# Fitting a nanobody to a YlxR family protein

The surface this nanobody covers is a patchwork of strands, loops and short helices on a YlxR family protein from Solirubrobacterales. It mixes aliphatic side chains, prolines and aromatic rings with polar groups.

The target sequence: MRTCAGCGRRAPRADLHRFARVNGALVPDPAAVLPGRGAWLHESQQCFAAAVSRRGFQRAFRGPVHIPQNIVDSTHTWPRSASTS

The starting nanobody: QVQLVESGGGSAQPGGSLRLSCAVSGSTYGILSVGWFRQAPGKQRELVARIGVFFGATNYADSVKGRFTISRDNGWNTVYLQSNSLKPEDSAVYYCNVERVIIGTDGSYDYWGQGTQVTVSS

In silico complex, binder last:
């Protein structure tokens, strides 16, 4: 059982997606292979947004964490067309 | 690093199906998305399908919507492209792609497989 960093509800680890903190930055870790303390979320945009806006990641890590914009952007339907220069 | 190995390519008749697979190995943390691109002779490489790691959000090229389906196993070790109702226009080299964060930046890096040929007879 883990607490979702977004909604604050407890759920089995299998229902949650893991994030780690590496060099102070949030890193997706869906296979839970990185060492250290994790932040766990339901796979929902609402839970991710809540974790960002309500400092859920900071509470889970018990400290500061930088949330890179490309991770925020990846939580939306996201067109990645063939490369344009 | 991340290593990508495509399989499942080959020949099909129009209206047929092929299931492409991409085995993902190495360092799997930091992955934002996995997808399939294709390139036909004389054309630019184009997105076919992509799935985001967090929410399973998908994005498909208009030319394959309703015919192709991207999926993955629970561990993200293998990503699939089920390619149905194949047309001669689908003939191309298909490449697996992984987008992975560059830790400490807002940037990402693309990893590519060697490609697998799909040929749909005319």
């Amino acid at each position: 059982m883990r607490t979702c960093a977004g909604c604050g509800r407890r759920a089995p680890r299998a229902d949650l997606h893991r994030f780690a903190r590496v060099n102070g930055a949030l890193v997706p870790d869906p296979a839970a292979v990185l060492p250290g303390r994790g932040a766990w979320l339901h796979e929902s945009q609402q839970c991710f947004a809540a974790a960002v806006s309500r400092r859920g990641f900071q509470r889970a890590f018990r400290g500061p964490v930088h949330i890179p914009q490309n991770i925020v952007d990846s939580t939306h339907t996201w067109p990645r067309s063939a490369s344009t220069s | 690093q991340v290593q990508l190995v495509e399989s499942g390519g080959g020949s099909a008749q129009p209206g047929g199906s092929l299931r492409l697979s991409c085995a993902v190995s190495g360092s799997t943390y930091g992955i934002l998305s996995v997808g399939w691109f294709r390139q036909a002779p004389g054309k630019q490489r184009e997105l076919v399908a992509r799935i985001g790691v967090f929410f399973g959000a998908t994005n498909y090229a208009d030319s394959v919507k309703g015919r192709f389906t991207i999926s993955r196993d629970n561990g993200w070790n293998t990503v699939y492209l089920q390619s149905n109702s194949l047309k001669p226009e689908d003939s191309a080299v298909y490449y697996c792609n992984v987008e992975r964060v560059i830790i400490g930046t807002d940037g990402s890096y693309d990893y590519w497989g060697q490609g697998t040929q799909v040929t749909v007879s005319s």

Residues are numbered sequentially along each chain, with no antibody numbering scheme. The structures are computed rather than measured, so every effect on binding is a prediction too. Each step mutates the running best and is compared with it.

## CDR3 and the CDR2 tip

Assuming the binder acquires V101→M in CDR3, the complex is predicted to be more stable. The valine only grazes target P28, N70 and I71, while methionine settles against V27, P68 and I71. Its longer, flexible chain probably reaches a hydrophobic patch that valine cannot fill. This design becomes the running best.

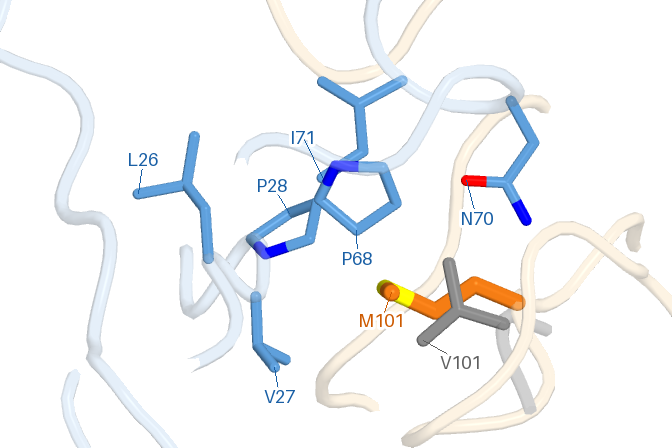
V101→M near target V27, P68 and I71, with the old side chain gray, the new one orange and the target blue. Dashes in these pictures mark polar contacts in a single prediction; the text goes by what most predictions agree on, which may be fewer bonds.

With F54→Y in CDR2, predicted binding comes out about equal to the running best. The ring stays against target H17 and F19 but gives up P28 and I71. The added hydroxyl brings no evident benefit, and phenylalanine stays.

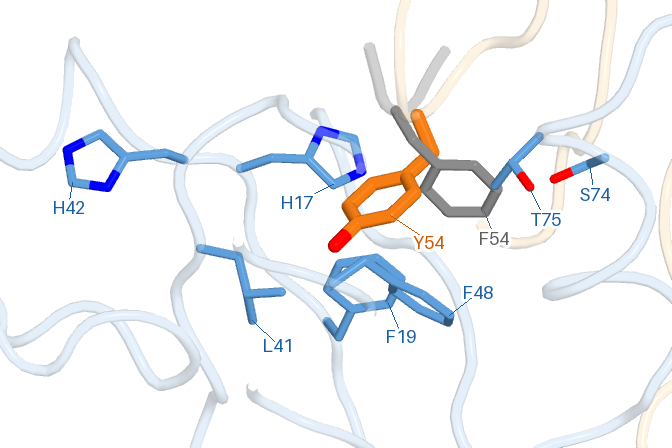
F54→Y beside target H17, F19 and F48.

I31→E/S33→L/R50→F, spanning CDR1 and CDR2, produces far looser binding in the model. Binder residue 31 remains at the fringe of target P28, and L33 finds target T77, but F50 loses the arginine's contact with target W78. The binder also shifts, so no single mutation can be blamed.

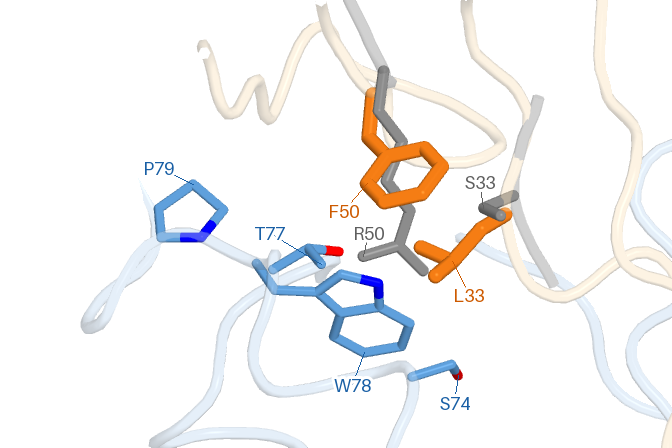
R50→F and S33→L near target T77, W78 and P79.

The predicted effect of M101→H is unfavorable. Histidine keeps target P68 and I71 and adds a hydrogen bond to N70, but lets go of V27. Binder L32 also loses target N70 and I71. The new bond apparently cannot pay for the lost nonpolar contact.

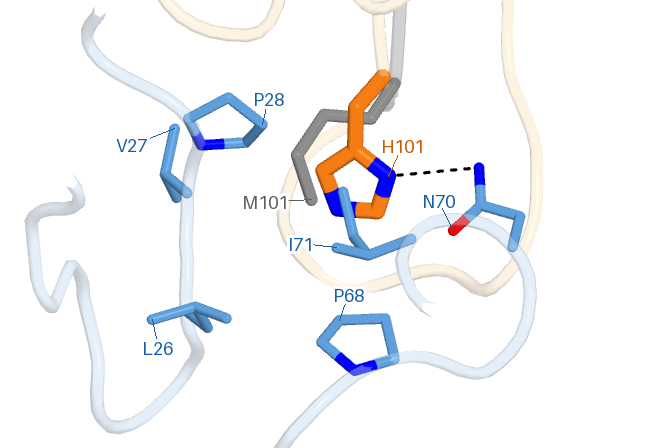
M101→H among target V27, P68, N70 and I71.

If the binder takes on F55→W in CDR2, the modelled complex is about as stable as before. Tryptophan covers target S44, Q45, F48 and T75, as phenylalanine does, and extends to E43. The extra surface earns nothing, so F55 stays.

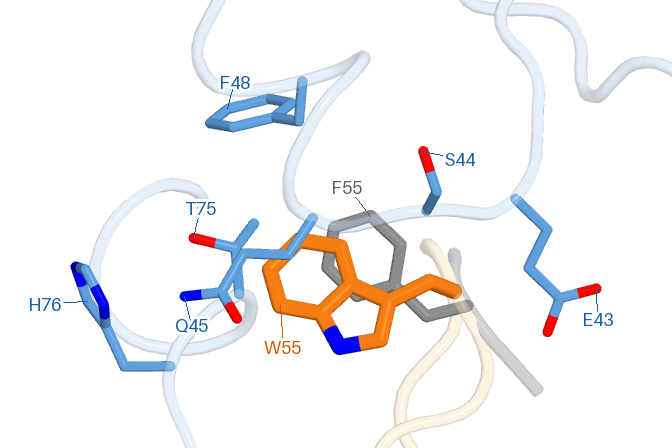
F55→W against target E43, S44, Q45, F48 and T75.

With T28→L/F54→E/D106→S, one mutation in each CDR, computed binding is weaker. Binder residue 28 has little contact either way. Glutamate at 54 keeps only target F19, losing H17, P28 and I71, and serine at 106 loses hydrogen bonds to target Q69 and N70. Either loss could matter, especially with a charge placed in a largely nonpolar site.

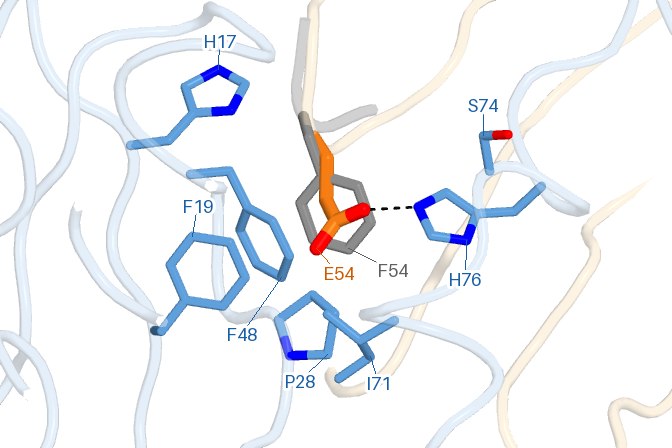
F54→E near target H17, F19, P28 and I71.

F55→L produces tighter predicted binding. Leucine keeps target S44, Q45 and T75, trading F48 for E43. The contacts alone do not explain the gain, though a compact side chain may sit more easily here than a ring. L55 is carried forward.

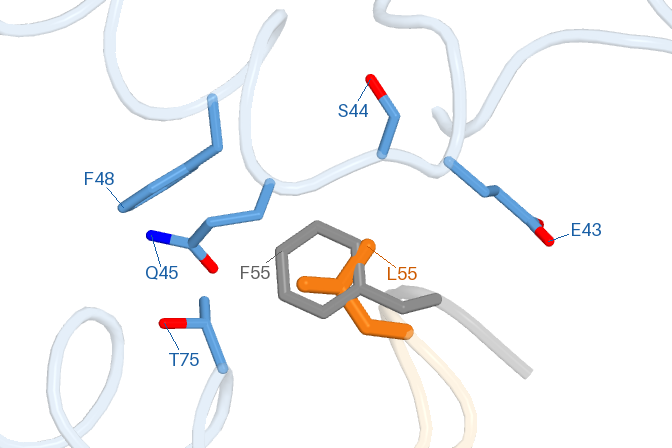
F55→L beside target E43, S44, Q45, F48 and T75.

## CDR1 and the target's C-terminal stretch

The modelled effect of G30→L/L32→F/T105→Q is unfavorable. Leucine at 30 touches target V27 but loses glycine's backbone hydrogen bond to P28. Binder F32 meets the same target N70, I71 and S74 as leucine, while Q105 makes no lasting contact. The binder shifts, and its S33 and R50 leave target W78. The lost backbone bond is one suspect among several.

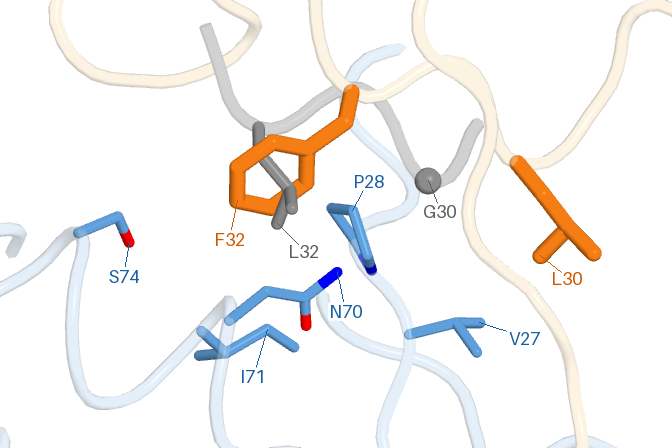
L32→F and G30→L near target V27, P28, N70, I71 and S74.

Assuming the binder acquires S33→I/G52→N/E99→I, the complex is predicted to be far more stable. Isoleucine at 33 offers target W78 a more hydrophobic neighbor. Asparagine at 52 also lies against W78 and hydrogen-bonds to the backbone of target S74. Isoleucine at 99 has no lasting contact and gives up a salt bridge to target R80.

The binder resettles, bringing its Y29, L32 and V53 against target V27, P28 and P30, respectively. A closer fit around W78 is a plausible reason for the gain, but credit belongs to the trio, and all three join the running best.

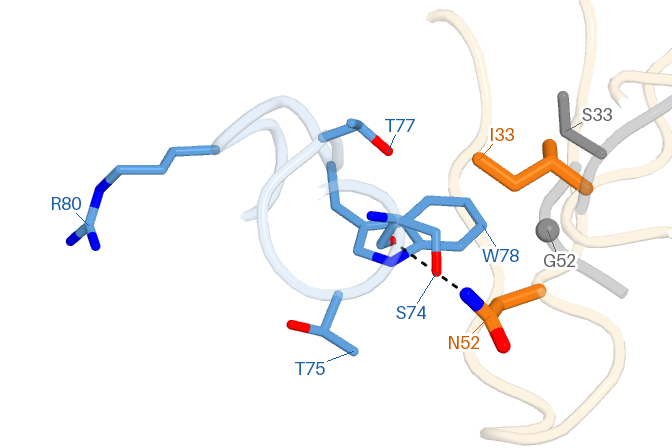
G52→N and S33→I near target S74, T77 and W78.

## The target's N70 helix and central pocket

With G56→Y/M101→F/G107→N, predicted binding comes out far weaker. Binder residue 56 still only brushes target E43, and 107 keeps its backbone bond to target N70. Phenylalanine at 101 loses target V27, as histidine did, and binder L55 loses a backbone bond to target S44. Replacing two glycines may also strain the loops, so the cause stays open.

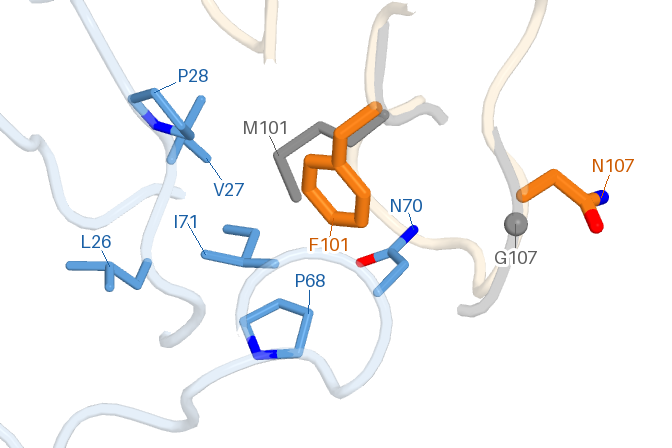
M101→F and G107→N near target V27, P68, N70 and I71.

I102→N in CDR3 produces equivalent binding in the model. Both residues merely skim target N70, which is probably why polarity matters little here. I102 stays.

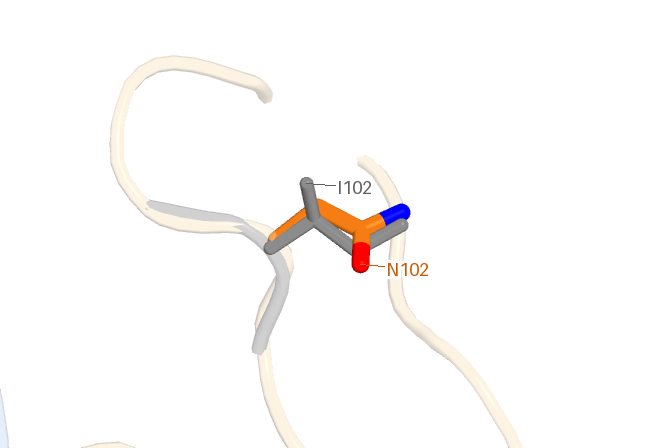
I102→N, with no target residue close enough to be drawn.

The predicted effect of F54→Y on the current running best is strongly unfavorable. Phenylalanine now sits among target H17, F19, P28, F48, I71 and T75, and with tyrosine the model cannot place the binder reliably. The same mutation was neutral earlier. Perhaps the pocket now encloses the ring too closely to accept a hydroxyl.

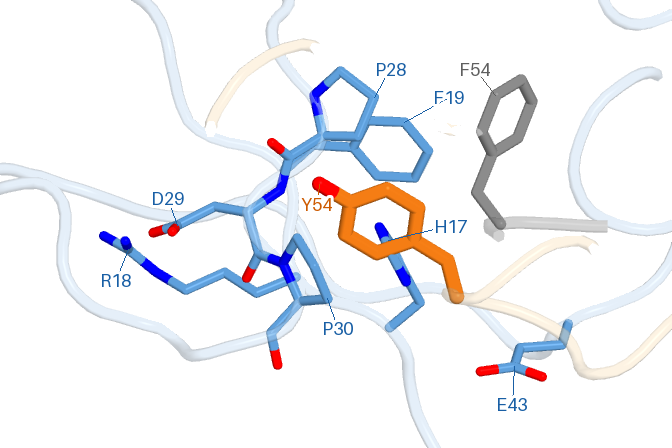
F54→Y laid onto the earlier design's pose, near target H17, F19 and P28.

## The target's proline-rich loop and W78

Should the binder acquire Y29→K/I33→V/I102→R, the complex is expected to be far less stable. No dependable binding arrangement emerges. The mutations remove a ring lying across target V27, D29 and L34, shorten a neighbor of target W78 and add two positive charges. Their effects cannot be separated.

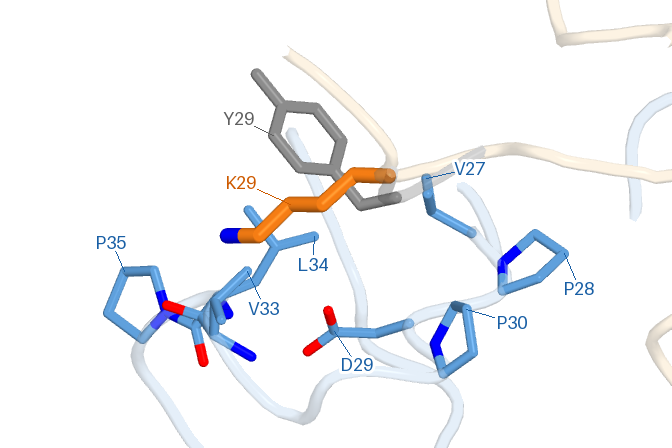
Y29→K laid onto the earlier design's pose, near target V27, D29 and L34.

With I33→F, computed binding is about level with the running best. The ring keeps target W78 and adds S74 and P79, but neighboring binder L32 loses target P28, I71 and S74. Gains and losses seem to cancel, and I33 stays.

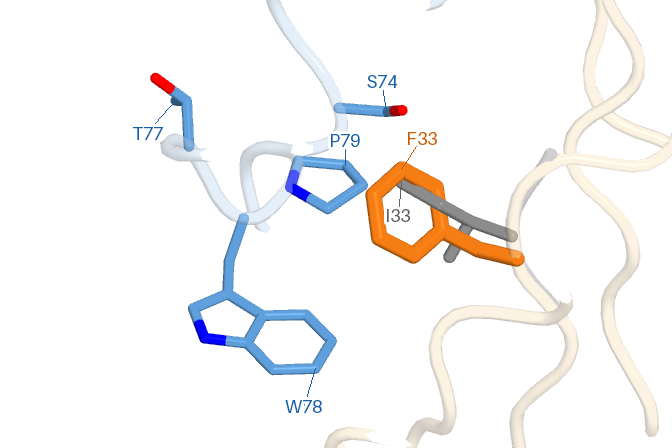
I33→F beside target S74, W78 and P79.

F54→L/L55→I/I103→A produces far looser predicted binding, with the binder's position left uncertain. It takes the ring out of the target's H17 and F19 pocket, moves the branch point at binder residue 55, and trims the side chain covering target V22 and V27. Any of these could be responsible.

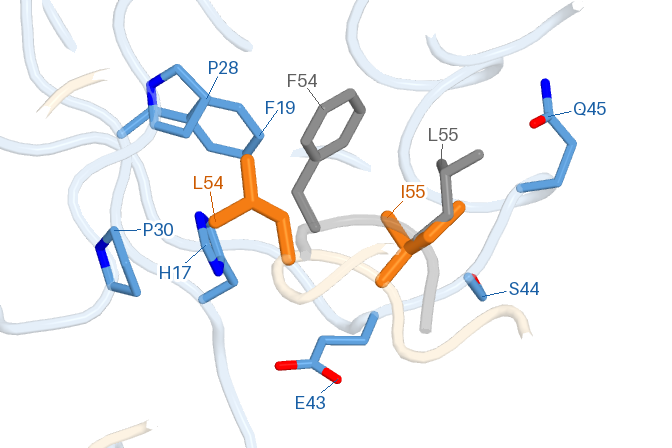
F54→L and L55→I laid onto the earlier design's pose, near target H17, F19, S44 and Q45.

## CDR2 and the target's backbone

The modelled effect of L55→F, a return to the starting residue, is unfavorable. Phenylalanine still meets target Q45, F48 and T75, but the backbone hydrogen bond to S44 is gone. Binder N52 also loses its bond to target S74, and binder F54 leaves target H17. The ring seems to unsettle the loop, consistent with the earlier preference for leucine.

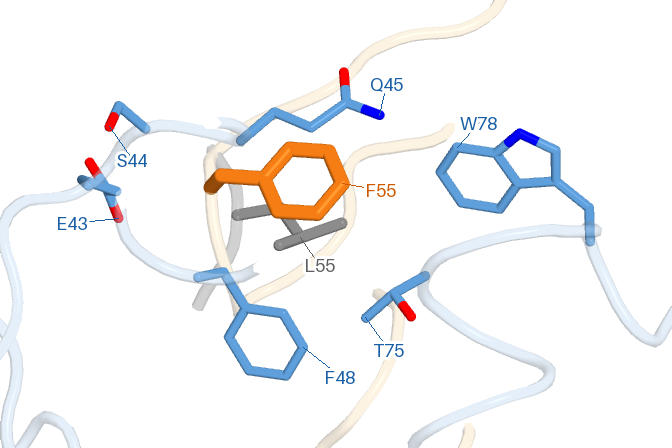
L55→F against target S44, Q45, F48 and T75.

Assuming the binder takes I31→F/N52→D/G107→T, the predicted complex is far less stable, and its geometry is unresolved. Aspartate lacks the amide hydrogen that binder N52 probably donates to the backbone of target S74. That is a reasonable suspect, but so is added bulk at 31, near target P28, or at 107, whose backbone binds target N70.

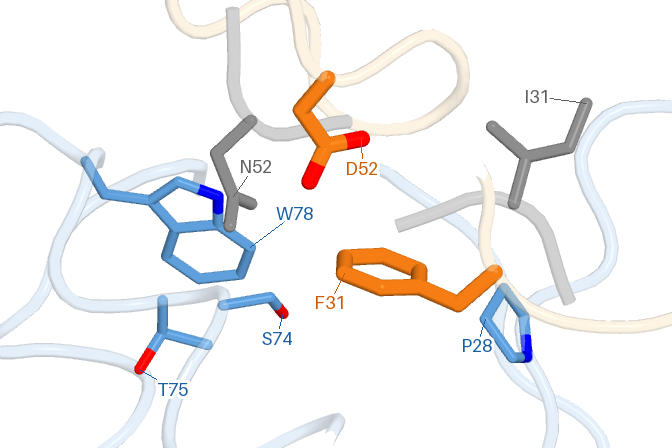
I31→F and N52→D near target P28, S74 and W78.

With R50→L, predicted binding comes out far weaker, and the model finds no trustworthy placement. The arginine lies along target W78 and hydrogen-bonds to the backbone of T77. Leucine is shorter and has no side-chain donor, so hydrophobicity alone appears insufficient. This fits the earlier combination containing R50→F.

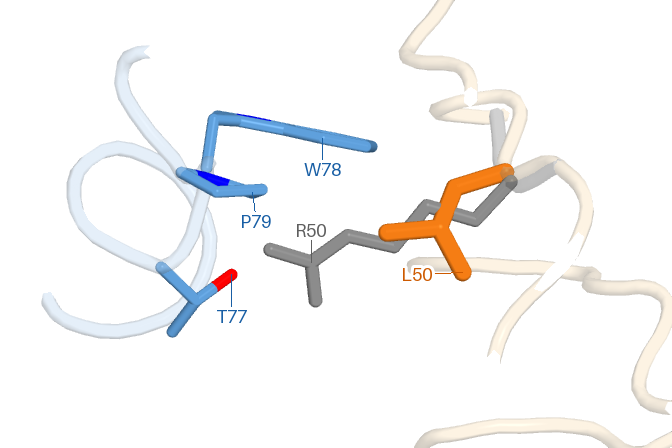
R50→L laid onto the earlier design's pose, near target T77, W78 and P79.

T105→R in CDR3 produces equivalent computed binding. Residue 105 binds target N70 through its backbone, which arginine can do equally well. Binder I102 gains a backbone bond to N70, while binder D106 loses target Q69. T105 stays.

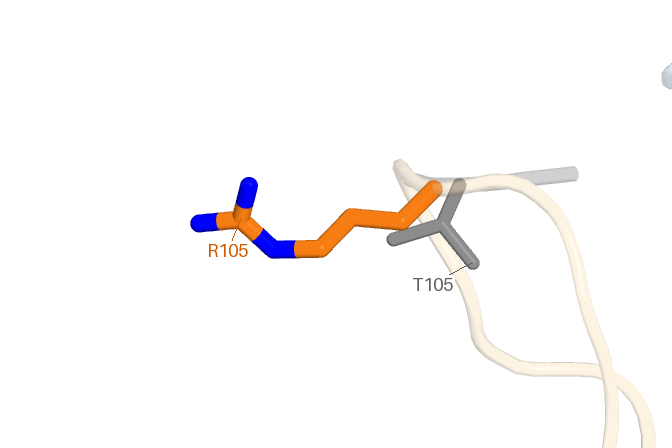
T105→R, with no target residue close enough to be drawn.

## The whole interface

The best design carries S33→I/G52→N/F55→L/E99→I/V101→M. It is predicted to bind far better than the starting nanobody, with a confidently modelled interface.

Its sequence: QVQLVESGGGSAQPGGSLRLSCAVSGSTYGILIVGWFRQAPGKQRELVARINVFLGATNYADSVKGRFTISRDNGWNTVYLQSNSLKPEDSAVYYCNVIRMIIGTDGSYDYWGQGTQVTVSS

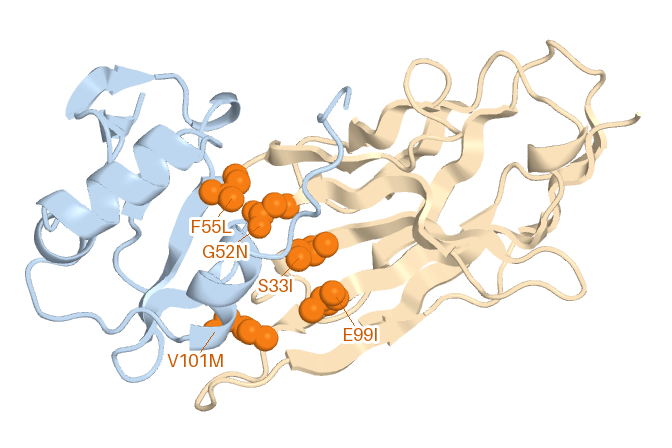
The final complex, with the target pale blue, the binder pale orange and side chains that differ from the start as orange spheres.

The predictions favor a binder with well-fitted nonpolar side chains at the center. That means phenylalanine at 54 for the target's H17 and F19 pocket, leucine at 55 against target Q45, F48 and T75, and methionine at 101 to span target V27, P68 and I71. Binder Y29, L32 and I103 extend this cover, although none is tested alone.

Around target W78, they favor a hydrophobic residue at 33, either isoleucine or phenylalanine, together with R50 and N52, which both touch the ring and bond to nearby target backbone. The case for R50 is direct, while that for N52 rests on combined mutations. Backbone bonds from binder G30 to target P28, and from binder T105 and G107 to target N70, complete the fit.

The models argue against a hydroxyl at 54 in the final pocket, rings at 55 or 101, and a purely hydrophobic residue at 50. Replacing glycine at 30, 56 or 107 calls for caution, though each is tested only in combination. Positions 102 and 105 tolerate the polar swaps tried alone, and extra contact does not by itself bring stronger predicted binding.